Substitutions in a nanobody against a bacterial EthD domain-containing protein

The target, an EthD domain-containing protein: MFKQICFFRKRPDMTMDEFMDYYENQHSQLAKKASLKPAIPNATRYVRRYLKPETNPVTGQVIDPGYDCLMEIWWNSREDFENSQRIISNPERLPFVKEDEKNLFASHDNPVVSVIEEYDSPMGPNGEKTHIDLRYGD

The starting nanobody, numbered sequentially along its chain: EVQLVESGGGLVQAGESLRLSCAASGSTFDIFAMGWYRQPPGKQREGVAAIYDTGYLYYAESVKGRFAISKANAKNTVYLQMNSLRPEDTAVYYCKVMKDYRAYWGQGTQVTVSS

The predicted pose of the binder on its target:
């Protein structure tokens, strides 16, 4: 599994509602509107997470992380991701996405990371677990 | 710098129509978006409709099918056609222009819909 995470700031002249609406109904649909298939080659998940700063329960403070959206794309392997990048980097595809990013993001130079390790401790479907297991099902 | 002049507000009866207009002047080249917000009495300001230079149109759910936004590009003027007005549409309506990552706001025009 290969997961990429991108961090975006909305344009300062947009509200969060305008940003979510544009991202979901315009930006995420560019490939379909251009009749380009597949939209994200080999991807298994495409997730847009819109963020709201919350009160830290320990300190009582609200700290703005500086990002309005966290976006994830998942592939089954790094190879599937690399093949996807070669297809997206095609001159006929890349300009559509890059140009439209100016319409919703504050910057074109946004942080991008990959997930190097992921540990999961299921707490039960109703939150009934009383312990954090370090290795699930071992 | 962008300056905004709003007009077209007034008092109407429920079921009637109004057309708001907002003319942008000054540095109006490459306006990204023009739109309308409203502030009902005692409530927060909320988005109503917007038109983007990409051709995309936004409408709030409460106004879909009743309101239509349009733009006269040669005049840098946005219009809001408000049909089938209801008392809950009563608000101060503000024009908004987005340019160079800055938002510009009009002073607002009152729309009052009586039953």
């Amino acid at each position: 599994m290969f997961k990429q995470i991108c961090f975006f700031r909305k344009r300062p002249d947009m509200t969060m509602d305008e940003f979510m609406d544009y991202y979901e109904n315009q930006h995420s649909q560019l490939a379909k509107k251009a009749s380009l298939k597949p939209a994200i080659p080999n991807a298994t998940r495409y997730v847009r997470r819109y963020l709201k700063p919350e009160t830290n329960p320990v300190t009582g403070q609200v700290i703005d992380p500086g990002y309005d959206c966290l976006m994830e794309i998942w592939w089954n392997s790094r190879e599937d991701f690399e093949n996807s990048q070669r297809i997206i980097s095609n001159p006929e595809r890349l300009p559509f996405v890059k140009e439209d990013e100016k319409n919703l993001f504050a910057s074109h130079d946004n942080p991008v990371v990959s997930v190097i390790e992921e540990y999961d401790s299921p707490m039960g479907p109703n939150g009934e677990k009383t312990h954090i297991d370090l290795r699930y099902g071992d | 710098e962008v300056q905004l002049v709003e007009s077209g507000g007034g008092l109407v009866q429920a079921g009637e129509s109004l057309r708001l207009s907002c003319a942008a002047s000054g540095s109006t080249f490459d306006i990204f978006a023009m739109g309308w917000y409203r502030q009902p009495p005692g409530k927060q300001r909320e988005g109503v409709a917007a038109i983007y230079d990409t051709g995309y149109l936004y409408y709030a759910e409460s106004v879909k099918g009743r309101f239509a936004i349009s733009k006269a590009n040669a005049k840098n003027t946005v219009y809001l056609q408000m049909n089938s007005l209801r008392p809950e549409d009563t608000a101060v309506y503000y024009c908004k222009v987005m340019k160079d990552y800055r938002a510009y706001w009009g002073q607002g025009t009152q729309v009052t819909v009586s039953s």

All structures and binding outcomes described here were computed, not measured.

Step 1 was F32H/R102E. Binder F32 in CDR1 had rested against target R11, M14 and N103, while R102 in CDR3 only grazed target D13. In this variant, the binder's predicted hold on the target was much stronger, and both substitutions were kept. The pose shifted, placing H32 against target K102 and N103 and letting the E102 backbone hydrogen-bond to target R11. Binder Y37 gained a hydrogen bond to the target D13 backbone, although binder K96 lost its salt bridge to target E18. The new seating may explain the gain, but neither substitution could be credited alone.

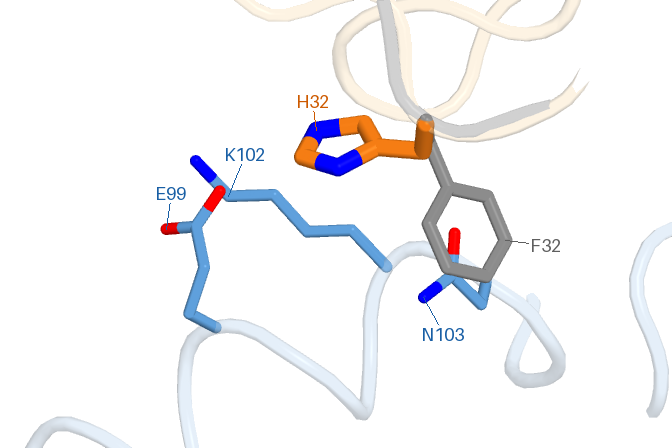
F32H near target E99, K102 and N103, with the old binder laid onto the new pose, the old side chain gray, the new one orange and target residues blue. Throughout, dashed lines are the polar contacts of just the one model drawn; a bond that most other predictions lack is treated as absent in the text.

Step 2 was Y52K/D53T, in CDR2. Y52 had contacted target M14, Y22 and N103, and D53 had hydrogen-bonded to target N103 while lying near the like charge of target D100. Applied to the best design so far, the pair strongly disfavored predicted binding and was dropped. The variant could not be placed reliably. Losing the ring and the hydrogen bond probably outweighed any relief of repulsion.

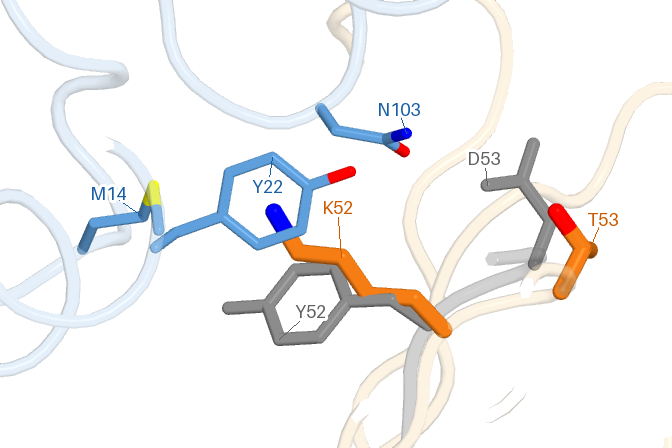
Y52K/D53T laid onto the earlier pose, with target M14, Y22 and N103.

Step 3, Y52R/T54S, replaced the same tyrosine along with T54, which had hydrogen-bonded to target Q26. The prediction was a large impairment, and the pair was discarded. No dependable pose emerged. A long, charged side chain may have been a poor substitute for a ring beside target M14 and Y22, though the serine could also have contributed.

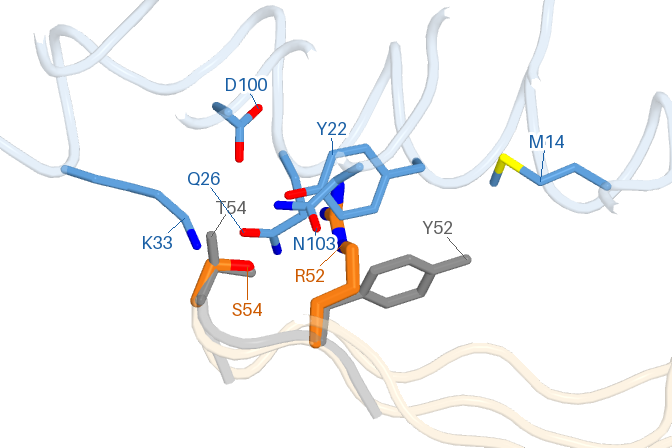
Y52R/T54S laid onto the earlier pose, with target M14, Y22, Q26 and N103.

Step 4, Y52L/Y56D, changed Y52 together with Y56, which had lain along target helix residues D21, Y22, N25 and Q26 and hydrogen-bonded to N25. The variant's modelled hold was much weaker, and it was set aside. Its position on the target was uncertain. Two aromatic surfaces were gone from CDR2, and the aspartate may have been repelled by target D21.

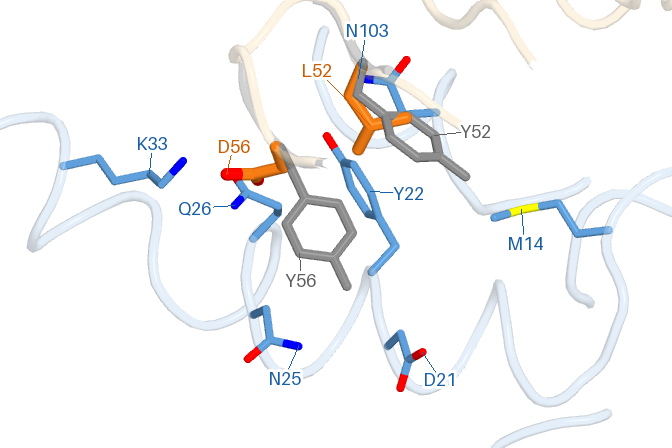
Y52L/Y56D laid onto the earlier pose, with target M14, D21, Y22, N25 and Q26.

Step 5 was K96Y, in CDR3. The lysine had sat against target D13, forming a salt bridge to its side chain and a hydrogen bond to its backbone. The substitution heavily disfavored computed binding and was rejected. No trustworthy pose was found, which suggested that the charge pair was an anchor a neutral ring could not replace.

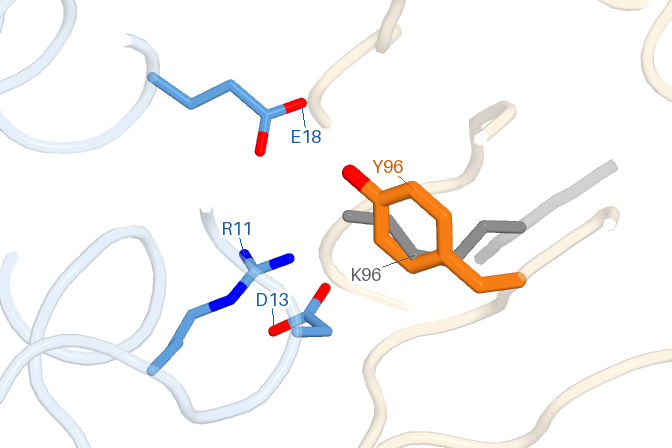
K96Y with target R11, D13 and E18.

Step 6 was A103S, at a CDR3 alanine that had touched target D13. The model indicated an impairment, so alanine stayed. The serine hydrogen-bonded to target R11 and D13, while binder M98 lost contact with that aspartate. The new bonds may not have repaid the cost of taking a hydroxyl out of water.

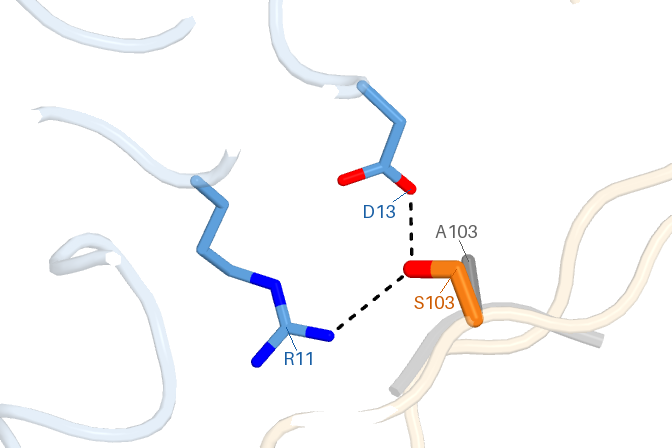
A103S with target R11 and D13.

Step 7 was K99W, at a CDR3 lysine with no lasting target contact. The predicted hold became much weaker, and lysine was retained. The tryptophan merely brushed target R11, and the contacts did not explain the loss. An effect on the loop's shape was one possibility.

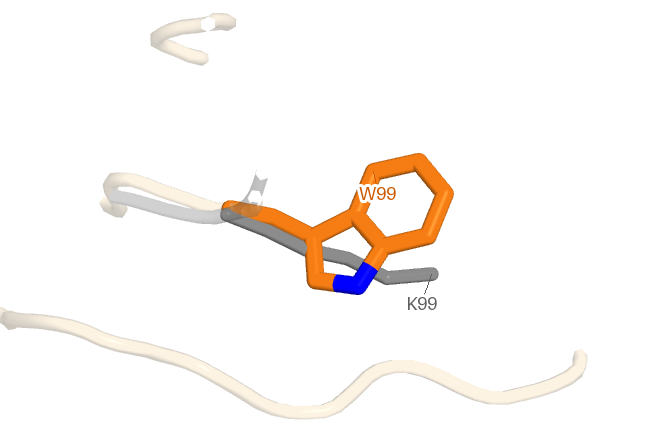
K99W, with no target residue close enough to be drawn.

Step 8 was Y101F. This CDR3 tyrosine had lain against target K102, F105, A106 and S107. Applied to the best design so far, Y101F favored predicted binding and was carried forward. The phenylalanine kept those contacts and added target H108, while binder Y52 and Y56 gained hydrogen bonds to target E18 and D21, respectively. Without its hydroxyl, the ring probably settled more comfortably against the target loop.

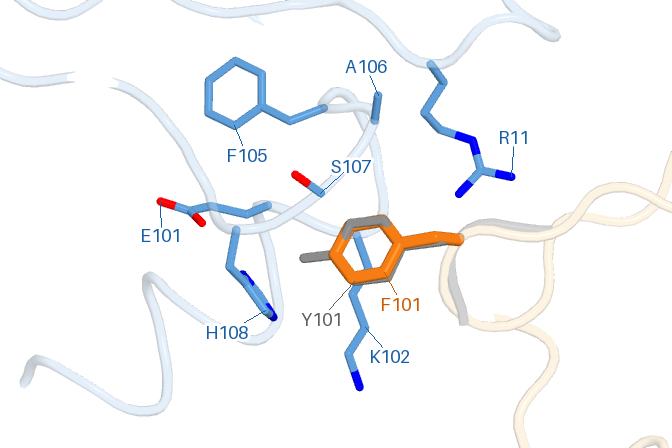
Y101F with target K102, F105, A106, S107 and H108.

Step 9 was H32E. The CDR1 histidine had contacted target K102 and N103, hydrogen-bonding to the latter. A large impairment was predicted, and histidine stayed. The glutamate touched both residues but lacked the hydrogen bond, and binder D100 lost its backbone bond to target R11. Despite the nearby lysine, a negative charge may have been unwelcome beside the target's acidic stretch of E99, D100 and E101.

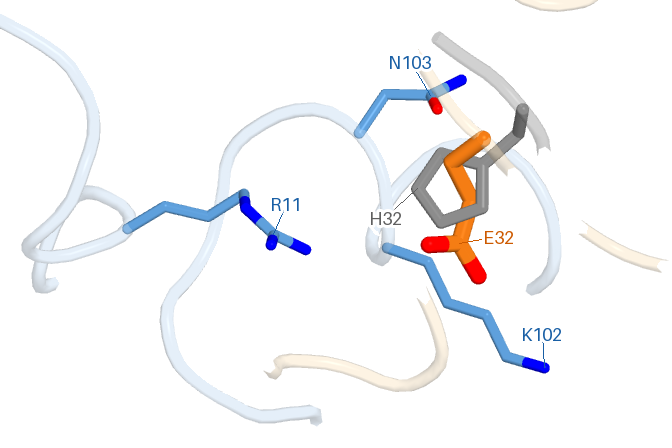
H32E with target R11, K102 and N103.

Step 10 was D100N/E102N, in CDR3. Both binder residues had bonded to target R11 through their backbones, and D100 had formed a salt bridge with target K102. In this variant the computed hold was much weaker, so both acids were retained. Binder N100 had no consistent partner, and N102 only skimmed target D13. One or both acids probably helped position the loop against the target's basic residues.

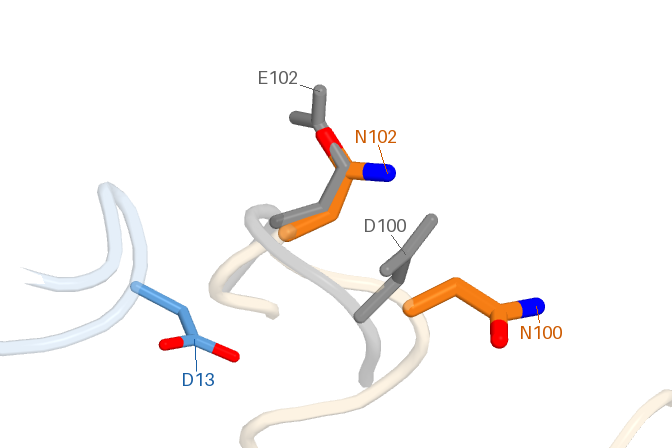
D100N/E102N with target D13, the old binder laid onto the new pose.

Step 11 was Y56G. The tyrosine had hydrogen-bonded to target D21 and N25 and leaned on Y22, N25 and Q26 of the same helix. The change strongly disfavored modelled binding and was dropped. No reliable pose remained. Glycine removed the whole side chain and may also have loosened CDR2.

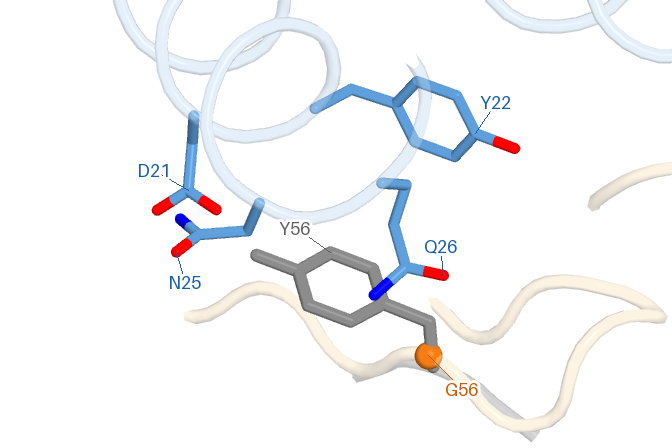
Y56G laid onto the earlier pose, with target D21, Y22, N25 and Q26.

Step 12 was Y52W/K96R. Y52 had hydrogen-bonded to target E18 and contacted target Y22 and N103, while K96 had held target D13. The prediction was a probable wash, and the pair was not adopted. The tryptophan touched target M14, E18, Y22 and N103, with its hydrogen bond now going to N103. The arginine formed salt bridges with both target D13 and E18. Preserving a ring and a positive charge seemed sufficient, and the added contacts brought no clear benefit.

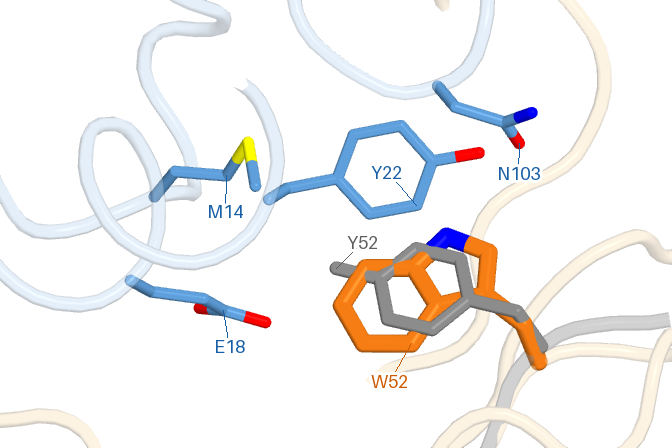
Y52W with target M14, E18, Y22 and N103.

Step 13 was T54V/Y56H, in CDR2. T54 by then only grazed target Q26, and Y56 spanned target D21, Y22, N25 and Q26. The variant's predicted hold was stronger, and both substitutions were kept. The valine nestled against target Y22 and Q26. The histidine retained contact with both, plus the hydrogen bond to target D21, and binder Y58 reached target D17. A nonpolar side chain beside a smaller ring may have fitted the helix better, though their effects were not separated.

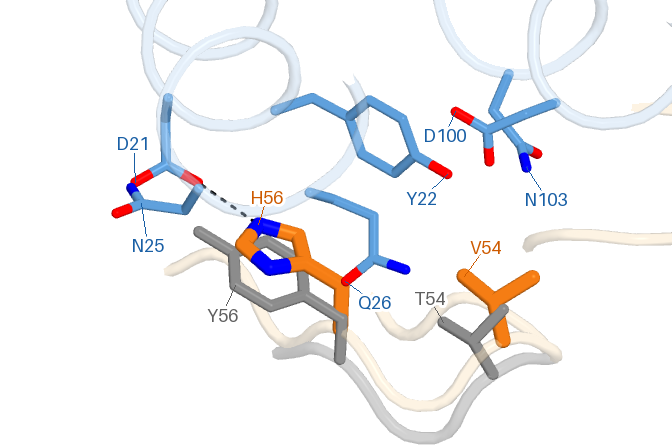
T54V/Y56H with target D21, Y22, N25 and Q26.

Step 14 was H56Y/F101R. H56 had engaged target D21, Y22 and Q26, and F101 had covered target K102 and F105 through H108. Applied to the best design so far, the pair disfavored computed binding and was rejected. The restored tyrosine regained target N25, but binder V54 lost target Y22. The arginine bonded to the target F105 backbone but no longer lay against that residue or its neighbor A106. Crowding in CDR2, loss of the CDR3 ring, or both could have been responsible.

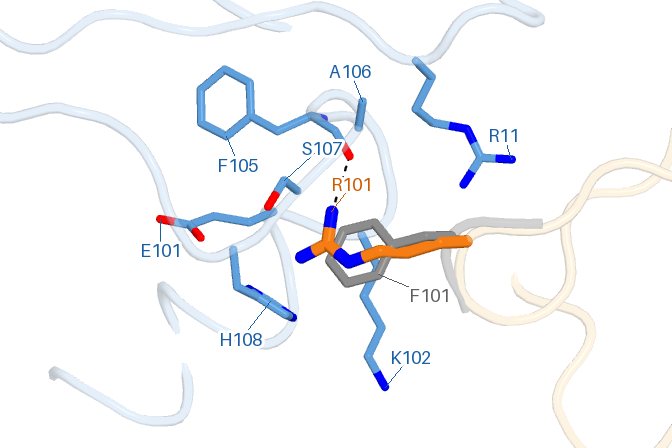
F101R with target K102, F105, A106, S107 and H108.

Step 15 was H32R/H56L. These histidines had hydrogen-bonded to target N103 and D21, respectively. The model pointed to a large impairment, and both were retained. The variant could not be positioned with confidence. Leucine offered no side-chain hydrogen bond, and arginine may have been repelled by target K102.

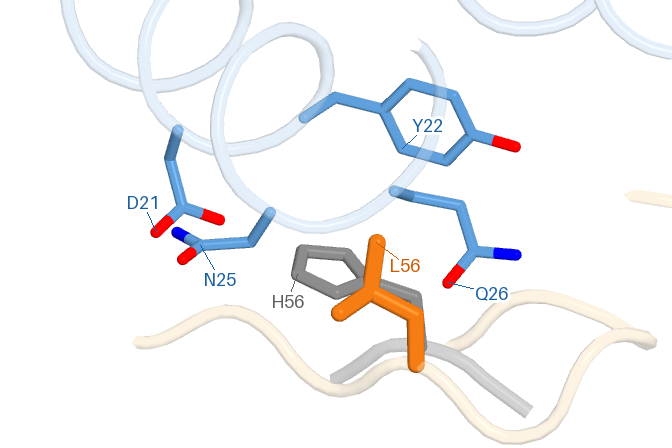
H56L laid onto the earlier pose, with target D21, Y22, N25 and Q26.

The best design overall came from step 13 and carried F32H/T54V/Y56H/Y101F/R102E. Its interface was modelled with confidence, and its predicted binding was far better than that of the starting nanobody.

Its sequence: EVQLVESGGGLVQAGESLRLSCAASGSTFDIHAMGWYRQPPGKQREGVAAIYDVGHLYYAESVKGRFAISKANAKNTVYLQMNSLRPEDTAVYYCKVMKDFEAYWGQGTQVTVSS

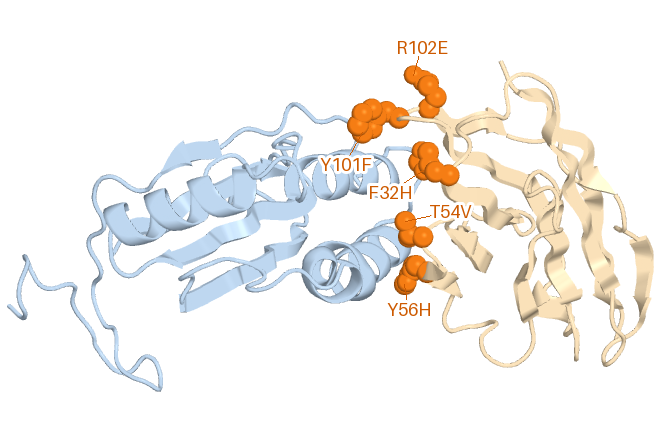
The final complex, with the target pale blue, the binder pale orange and side chains that differ from the start as orange spheres.

Against the target helix from D17 to Q26, the predictions favored rings at binder positions 52 and 56. Tyrosine suited 52, where tryptophan was tolerated alongside R96, and H56 did best paired with V54. They also favored binder H32 against target K102 and N103, and a nonpolar ring at 101 against the target loop from F105 to H108. The preferred charges were a positive one at binder 96, facing target D13, and the acidic pair at binder 100 and 102, near target R11 and K102. The changes to avoid, by these predictions, were removing the CDR2 rings, neutralizing those charges, putting a charged residue at binder 32, and introducing tryptophan at 99 or serine at 103.